# Reviewing an antibody Fv against a Massilia polyhydroxyalkanoic acid system protein

A phenylalanine at the start of a short, greasy helix is the landmark of this site on the polyhydroxyalkanoic acid system protein from an unclassified Massilia. The binder is an antibody Fv. All structures and effects described here are computed, and none rests on a binding measurement.

Target sequence: MADIQIVQEHKLSPERARAAAQQVADKVAAEFGMECRWDGEDVLRFERSGVEGALTLGEQRAALRIKLGFLMSAFGPAIEAKVADKMKRVFAAA

Starting Fv: VH: QVQLQQWGAGLLKPSETLSLTCAVYGGSYSIYVSSWIRQPPGKGLEWIGEIDNNGNTDYNPSLKSRVTISVDTSKNQFSLKLSSVTAADTAVYYCARPSSPKTGVPSVNWGQGTLVTVSS VL: DVVMTQSPLSLPVTPGEPASISCRSSQSSLKSKGKISPDWYLQKPGQSPQLLIYLGDKRASGVPDRFSGSGSGTDFTLKISRVEAEDVGVYYCMQDPKDNYTFGQGTKVEIK

The two are predicted to dock like this:
């Protein structure tokens, strides 16, 4: 599987960081048909056939890892660019 | 335009090691997965395994003990080795890589295929 | 350990008529629950396979709109609304799970 890793620094409160993560989840779900769920308060998981990922919230950073199977790896560059931009916008806006 | 070219020996004796190479032309080598698939004569497709650009592999469990896939990113090449071949390994072998040549609508690029025959 | 079972295995068709190919997955794992979305490939005579449908219902680059995919759970269908002579070949469904990619046995479509 192909591996995408993105780290975005932030200064958001826990509540606002969760809201920002949810916006990332909504974009990923809408564009790539992923199913998203929270795993506790700090980890948002993504999955579908051929995709596995997690967004982990820390006090001053959000870390995203996505693993892509064969066909989904064709979207790798686009996923990385779009998700990094979305993370930058929603996490840095505060 | 991405193209895949493959080569390697097409005739083997039992117990030898199958060795094939696939070169990727006309594309950038970034975040994606490269695969090997085989097709015995007159039969269906069987996935052998895959490798990403960092060298991480996943193999078909039925072949895993005999399969090694590797990548040489400096040459835009990836390879297949299948050890201890028997007549059951006679097949056309394909390399394949996905691409997204336009607005994010994917396609899959395949090598031309290599018939590998294992003599009895 | 997913088995993809296609039916029919042989499908003689008349050009201009519809065709339908079924693909059934042997299991619905937790990781693919409700999200099993097979890919479909066509292998024309003497050629390498080509992607037709991805994510269950999306057409790949350059694929005509007479091809459509559907289904859910463990049962999936490829439809050709009006078969053309160039559509002959062997059609394969394929599940793309994280741990093992599995092809169906193939459905040979040929002109009557």
């Amino acid at each position: 599987m192909a591996d995408i890793q993105i780290v975005q620094e932030h200064k958001l409160s826990p509540e606002r960081a969760r809201a920002a993560a949810q916006q990332v989840a909504d974009k990923v779900a809408a564009e790539f048909g992923m199913e998203c769920r929270w795993d506790g308060e700090d980890v948002l998981r993504f999955e579908r056939s051929g995709v596995e990922g997690a967004l982990t919230l820390g006090e001053q950073r959000a870390a995203l890892r996505i693993k892509l199977g064969f066909l989904m790896s064709a979207f790798g560059p686009a996923i990385e660019a779009k998700v990094a931009d979305k993370m930058k916008r929603v996490f840095a806006a505060a | 335009q991405v193209q895949l070219q493959q080569w390697g020996a097409g005739l083997l004796k039992p117990s030898e090691t199958l060795s094939l190479t696939c070169a990727v032309y006309g594309g950038s080598y970034s975040i994606y997965v490269s695969s090997w698939i085989r097709q015995p004569p007159g039969k269906g497709l069987e996935w052998i395994g895959e490798i990403d650009n960092n060298g991480n592999t996943d193999y078909n469990p039925s072949l895993k003990s005999r399969v090694t896939i590797s990548v040489d990113t400096s040459k835009n090449q990836f390879s297949l080795k299948l050890s201890s071949v028997t007549a059951a390994d006679t097949a056309v072998y394909y390399c394949a890589r996905p691409s997204s040549p336009k607005t994010g609508v994917p396609s899959v690029n395949w090598g031309q295929g290599t018939l590998v025959t294992v003599s009895s | 350990d997913v088995v993809m079972t296609q039916s029919p295995l042989s499908l003689p068709v008349t050009p201009g008529e519809p065709a339908s190919i079924s693909c059934r997955s042997s299991q619905s794992s937790l990781k693919s629950k409700g999200k099993i979305s097979p890919d479909w490939y066509l292998q024309k005579p003497g050629q390498s396979p080509q992607l037709l449908i991805y994510l269950g219902d999306k057409r790949a680059s350059g694929v005509p709109d007479r091809f459509s995919g559907s289904g859910s759970g463990t049962d999936f269908t490829l439809k050709i609304s009006r078969v053309e002579a160039e559509d002959v070949g062997v059609y394969y469904c394929m599940q793309d799970p994280k741990d093992n990619y599995t092809f169906g046995q193939g459905t040979k479509v040929e002109i009557k």

Numbering is sequential along each chain and follows no antibody scheme. At the start, target Phe70 sits among heavy-chain Val33, Ser35, Ala96, Pro98 and Val108 and light-chain Tyr101. The helix continues through target Leu71, Met72, Ser73, Ala74 and Phe75. Each round is compared with the template, the best design up to that point.

## Round 1: heavy-chain S35V/S99I

These swaps are predicted to be tolerated, and the template stays. In CDR-H1, valine lies against target Phe70 as Ser35 does, while in CDR-H3 isoleucine only grazes target Ala74, like Ser99. The added hydrophobic bulk finds no new partner.

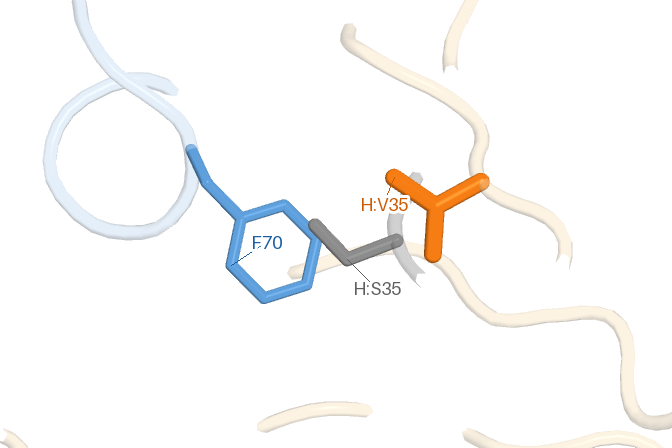
Heavy-chain S35V beside target Phe70, with the old side chain gray, the new one orange and the target's residues blue. The close-ups each come from a single predicted structure, whose polar contacts are dashed; the description keeps to bonds found in a majority of the models.

## Round 2: heavy-chain I31D, light-chain K31Q

The modelled interaction is essentially unchanged, so neither swap is kept. Heavy-chain Ile31 rests on target Ile4 and Glu80, whereas aspartate merely brushes Ala2 and Ser73, which suggests that the isoleucine's packing is dispensable. Light-chain position 31 has no lasting target contact with either side chain.

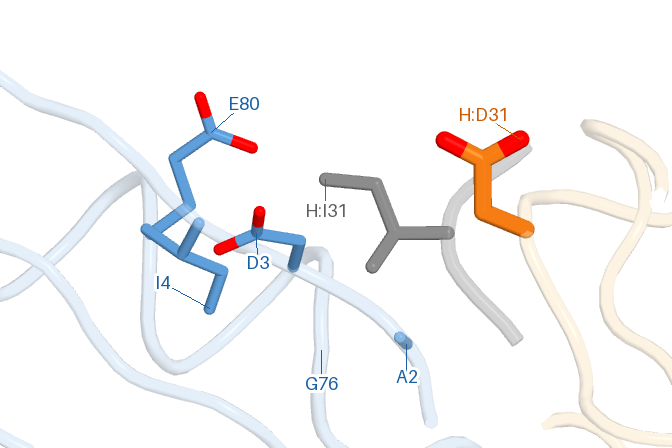
Heavy-chain I31D with target Ala2, Asp3, Ile4, Gly76 and Glu80.

## Round 3: heavy-chain S100L, light-chain Y54V

This pair is predicted to be neutral and is set aside. Heavy-chain Ser100 hardly reaches target Ala74, but leucine covers both Ala74 and Phe75. In the light-chain framework, valine gives up Tyr54's packing on target Leu71 and Phe75, although light-chain Asp39 now meets Leu71. A hydrophobic gain and loss may be cancelling.

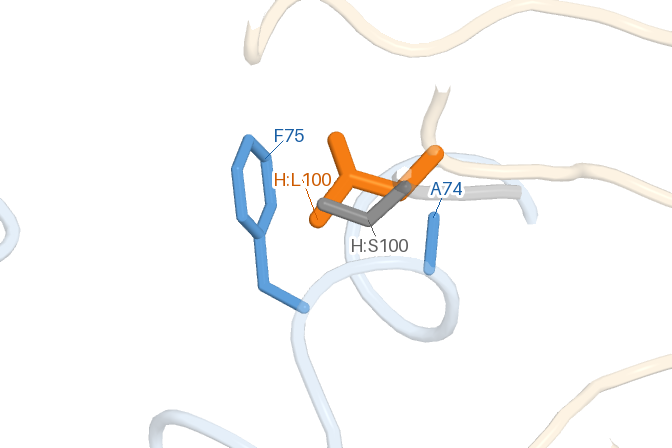
Heavy-chain S100L with target Ala74 and Phe75.

## Round 4: heavy-chain V33I, light-chain Y54D

Together the swaps are predicted to destabilize the complex, and the template stands. Heavy-chain Ile33 keeps valine's contacts with target Met1, Ala2, Phe70 and Ser73, including the backbone hydrogen bond to Ser73, and adds Gly69. Light-chain Asp54 loses the ring that covers target Leu71 and Phe75. A carboxylate beside that nonpolar patch is the likelier liability, though crowding by the isoleucine is possible.

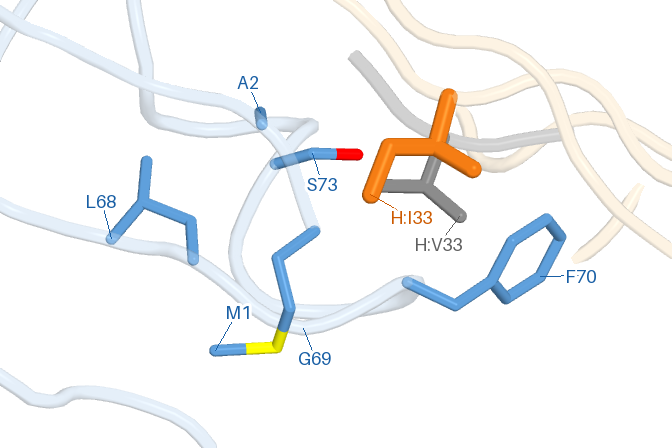
Heavy-chain V33I with target Met1, Ala2, Leu68, Gly69, Phe70 and Ser73.

## Round 5: heavy-chain R97F/P98I

This CDR-H3 pair is predicted to be severely damaging and is dropped. In the template, Pro98 lies against target Phe70, Leu71 and Ala74, while Arg97 only skims Phe70. The variant has no reliable modelled position on the target, so there are no new contacts to read. Losing proline's rigidity or adding bulk could distort the loop.

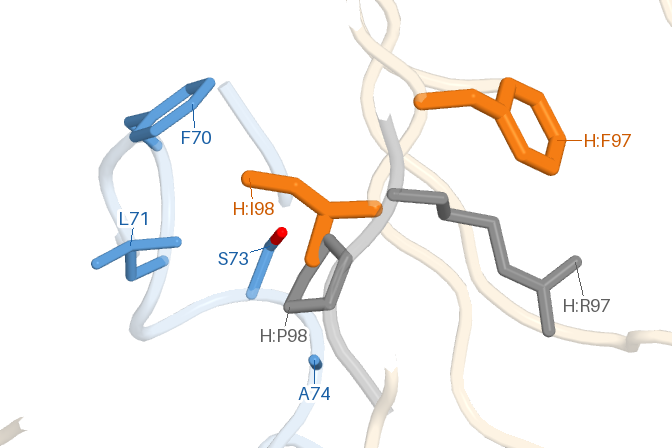
Heavy-chain R97F/P98I with target Phe70, Leu71, Ser73 and Ala74.

## Round 6: heavy-chain S100L, light-chain Y101W

The modelled interaction gets stronger, and this design becomes the template. Heavy-chain Leu100 again spreads over target Ala74 and Phe75, this time with light-chain Tyr54 in place. In CDR-L3, tryptophan forfeits Tyr101's hydrogen bond to the backbone of target Phe70 but still packs there, with a larger ring. Better burial of the helix is a plausible cause, though neither swap is tested alone.

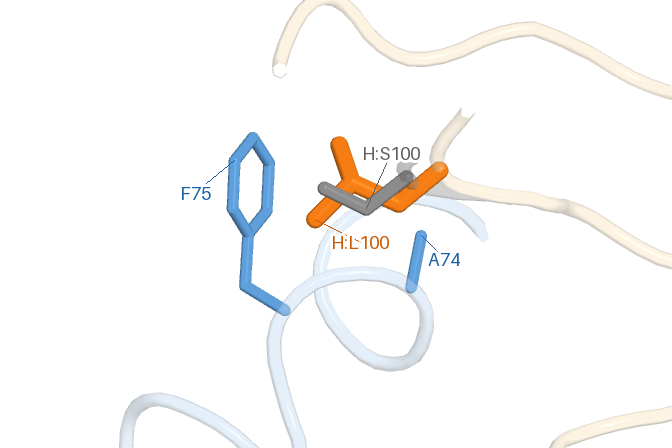
Heavy-chain S100L next to target Ala74 and Phe75.

## Round 7: heavy-chain L100Y, light-chain D39Y

The combination is predicted to be damaging and is not retained. Heavy-chain Tyr100 keeps target Ala74 but trades Phe75 for Pro77. In CDR-L1, Tyr39 presses on target Leu71, which aspartate only grazes. Uncovering Phe75 may cost more than the new contacts return, or the rings may be too large here.

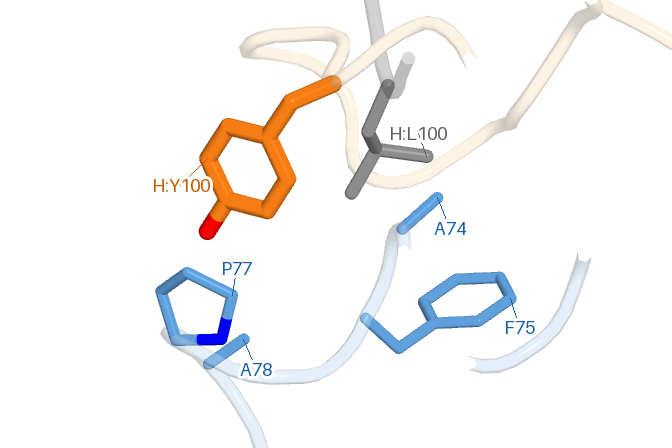
Heavy-chain L100Y with target Ala74, Phe75, Pro77 and Ala78.

## Round 8: heavy-chain Y32W, light-chain D96Y

Both swaps together are predicted to be tolerated, leaving the template as it is. Heavy-chain Trp32 stays at the fringe of target Ala2 and Ser73, like the tyrosine. Light-chain Asp96 has no steady partner, whereas Tyr96 contacts target Gly69 and Phe70 and hydrogen-bonds to the Phe70 backbone. The contacts do not explain why this brings no gain.

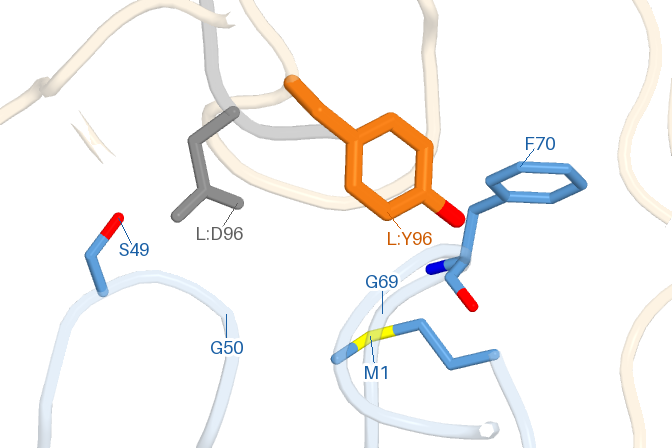
Light-chain D96Y with target Met1, Ser49, Gly50, Gly69 and Phe70.

## Round 9: heavy-chain I31G, light-chain D99F

This pair is predicted to stabilize the complex and is carried forward. Light-chain Asp99 makes no lasting contact, but phenylalanine lies across target Gly50, Val51, Glu52, Lys67, Leu68 and Gly69. Glycines leave the backbone exposed, which suits a flat ring.

Heavy-chain Gly31 gives up isoleucine's contacts with target Ile4, Gly76, Pro77 and Glu80. Elsewhere in the heavy chain, Tyr32 gains target Ala74, Val33 gains Gly69 and Asp58 forms a salt bridge with Lys67, while Glu50 loses its hydrogen bond to the Met1 backbone. The new ring is the most visible gain, but the glycine may help the Fv settle.

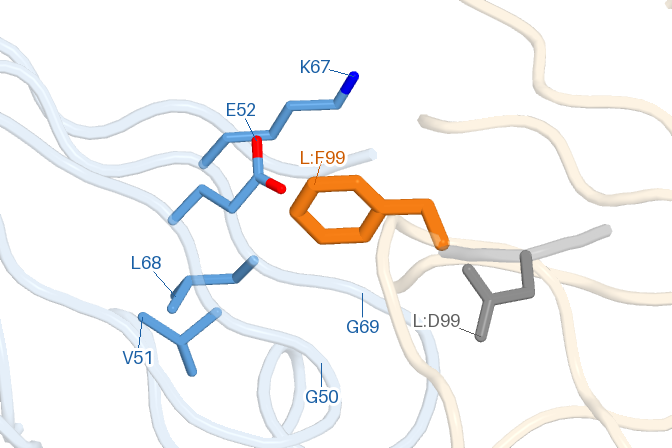
Light-chain D99F with target Gly50, Val51, Glu52, Lys67, Leu68 and Gly69.

## Round 10: heavy-chain N53D/P106L

These swaps are predicted to be advantageous, and both enter the template. In CDR-H3, Pro106 touches only target Phe75, while the longer leucine spans Leu71 and Phe75. Light-chain Asp39 gains contact with target Leu71 as light-chain Tyr54 loses it. Position 53 in CDR-H2 stays clear of the target, so the leucine is the more likely contributor, although an indirect effect of the new charge remains possible.

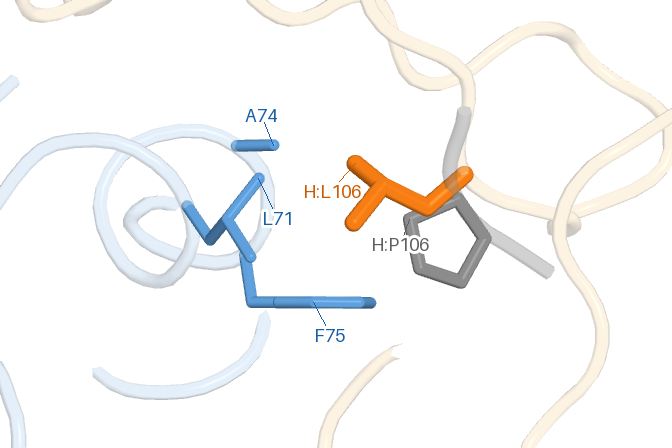
Heavy-chain P106L with target Leu71, Ala74 and Phe75.

## Round 11: heavy-chain R97L/V108W

The pair is predicted to destabilize the complex greatly and is discarded. Val108 lines the pocket for target Phe70, with Arg97 at its edge, and the variant cannot be placed with confidence. Tryptophan may take the space that Phe70 needs. Arg97 is also replaced in round 5, so it may instead be needed to support CDR-H3.

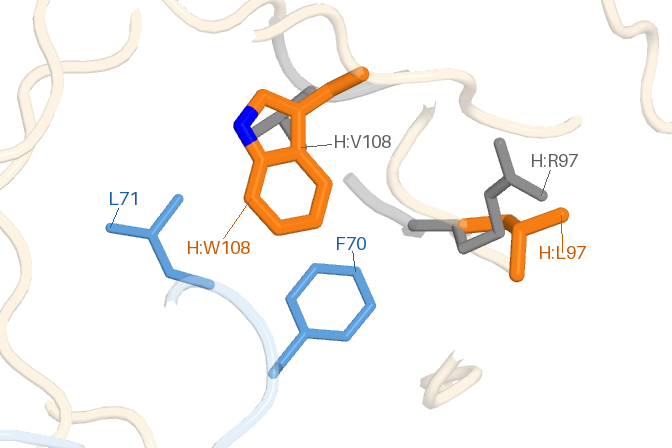
Heavy-chain R97L/V108W with target Phe70 and Leu71.

## Round 12: light-chain F99V/W101Q

The modelled interaction gets much weaker, so the template keeps both rings. Val99 loses the whole patch that phenylalanine covers, and Gln101 scarcely reaches target Phe70. Also gone are the heavy-chain Asp58 salt bridge to target Lys67, the heavy-chain Val33 contact with Gly69 and a backbone hydrogen bond from light-chain Asp96 to Ser49. New heavy-chain contacts with target Met1, Ala2 and Leu71 do not compensate. The rings probably help hold the Fv in position.

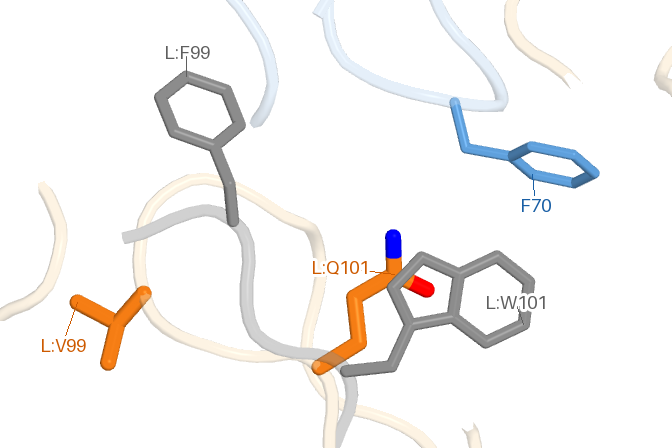
Light-chain F99V/W101Q with target Phe70, the old binder overlaid on the new pose.

## Round 13: light-chain L30V/K35I

No appreciable change is predicted, and these CDR-L1 swaps are left behind. Leu30 has no steady contact, and valine only brushes target Glu35 and Glu47. Lys35 skims target Gly33, Glu35, Arg48 and Ser49, while isoleucine skims just Gly33 and Glu35. Such glancing contacts seem to matter little.

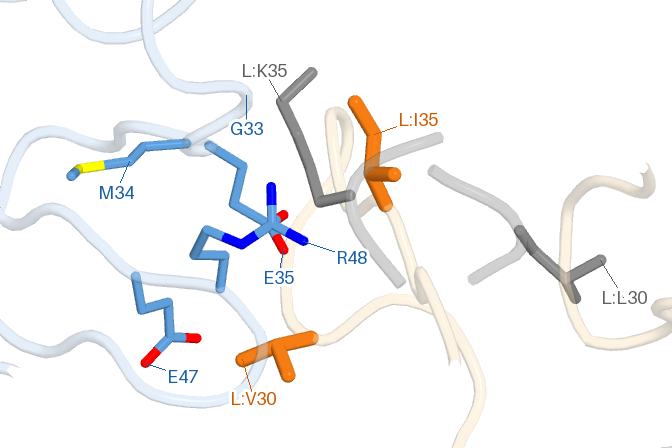
Light-chain L30V/K35I with target Gly33, Met34, Glu35, Glu47 and Arg48.

## Round 14: heavy-chain S35K/P98S

These swaps are predicted to be highly damaging, and the template is unchanged. Ser35 and Pro98 both border target Phe70, and the proline also meets Ala74. The variant yields no trustworthy pose. A long, charged lysine would fit poorly where serine or valine serves, and serine at 98 lacks proline's rigid, nonpolar ring.

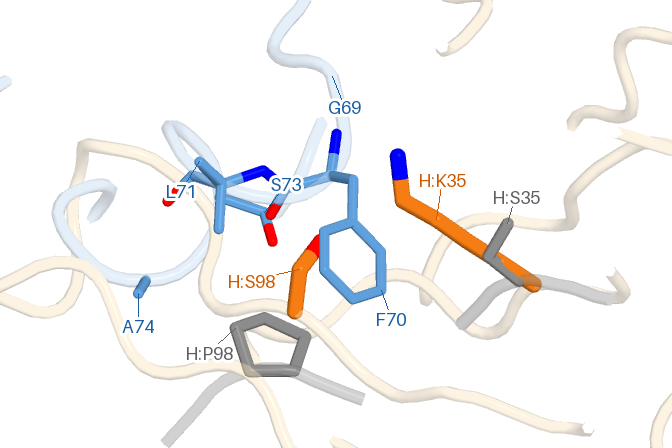
Heavy-chain S35K/P98S with target Gly69, Phe70, Leu71, Ser73 and Ala74, the variant overlaid on the earlier design's pose.

## Round 15: heavy-chain V33N/D58Q

The modelled interaction gets weaker, and neither swap is adopted. Asn33 keeps valine's contacts with target Phe70 and Ser73, trades Gly69 for Met1, and hydrogen-bonds to the backbone of Ala2 and Leu68. In CDR-H2, Gln58 rests on target Met1 and loses the Lys67 salt bridge. Light-chain Asp96 also loses its packing and backbone hydrogen bond with target Gly50. The new polar bonds apparently fail to repay these losses.

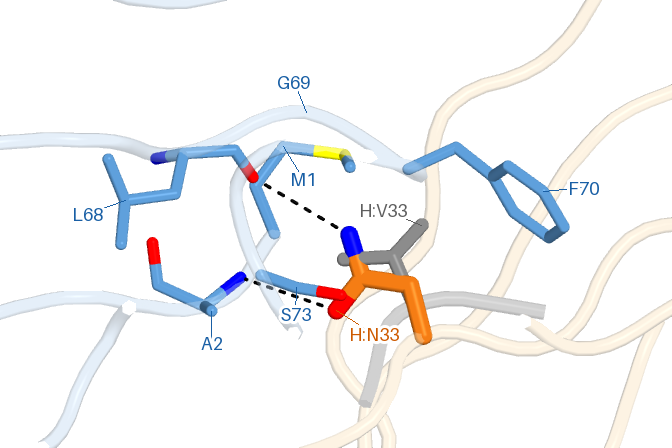
Heavy-chain V33N with target Met1, Ala2, Leu68, Gly69, Phe70 and Ser73.

## Round 16: heavy-chain P98Q, light-chain D96G

This pair is predicted to be strongly destabilizing and is not kept. Heavy-chain Gln98 retains proline's contacts with target Phe70 and Ala74 and adds a hydrogen bond to Ser73. However, heavy-chain Val33 loses Gly69 and its own bond to Ser73, and heavy-chain Ala96 leaves Phe70. Light-chain Gly96 still bonds to target Ser49 but lets go of Gly50, while light-chain Leu55 gains Met72. Extra flexibility in either loop could loosen the fit.

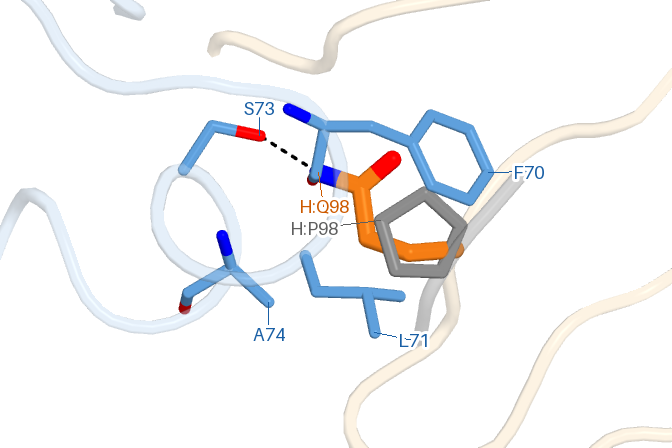
Heavy-chain P98Q with target Phe70, Leu71, Ser73 and Ala74.

## The resulting design

The best design overall comes from round 10 and carries heavy-chain I31G/N53D/S100L/P106L and light-chain D99F/Y101W. Its interface is modelled with confidence, and its predicted interaction is far stronger than that of the starting Fv.

Final Fv: VH: QVQLQQWGAGLLKPSETLSLTCAVYGGSYSGYVSSWIRQPPGKGLEWIGEIDDNGNTDYNPSLKSRVTISVDTSKNQFSLKLSSVTAADTAVYYCARPSLPKTGVLSVNWGQGTLVTVSS VL: DVVMTQSPLSLPVTPGEPASISCRSSQSSLKSKGKISPDWYLQKPGQSPQLLIYLGDKRASGVPDRFSGSGSGTDFTLKISRVEAEDVGVYYCMQDPKFNWTFGQGTKVEIK

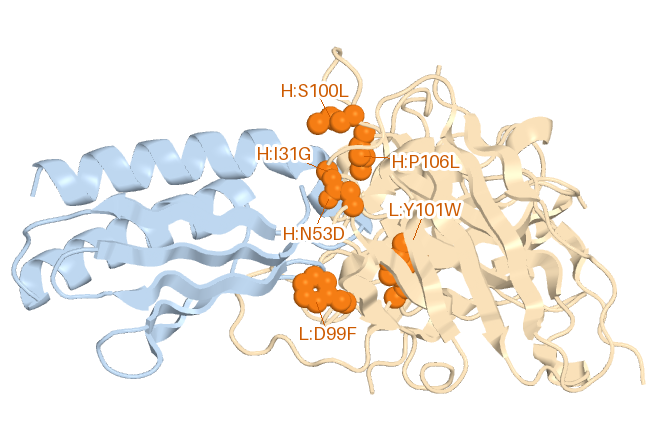
The final complex, with the target pale blue, the binder pale orange and the side chains that differ from the start as orange spheres.

## What this target wants

The predictions favor a snug, uncharged pocket for target Phe70, built from compact heavy-chain Val33, Ser35, Ala96, Pro98 and Val108 and an aromatic light-chain Trp101. Further along the helix, they favor leucines at heavy-chain 100 and 106 over target Leu71, Ala74 and Phe75, with light-chain Tyr54 alongside.

Beside the helix, they favor a flat ring at light-chain 99 on the patch around target Gly50 and Gly69. An acid at heavy-chain 58 pairs with target Lys67, light-chain Lys98 pairs with Glu47, and the backbone of light-chain Asp96 bonds to Ser49 and Gly50. Heavy-chain 31 needs no large side chain.

The predictions argue against replacing heavy-chain Arg97 or Pro98, putting charge or great bulk in the heavy-chain lining of the pocket, uncovering target Phe75, or removing the CDR-L3 rings. Since every swap comes with a partner, these preferences for single positions remain inferences.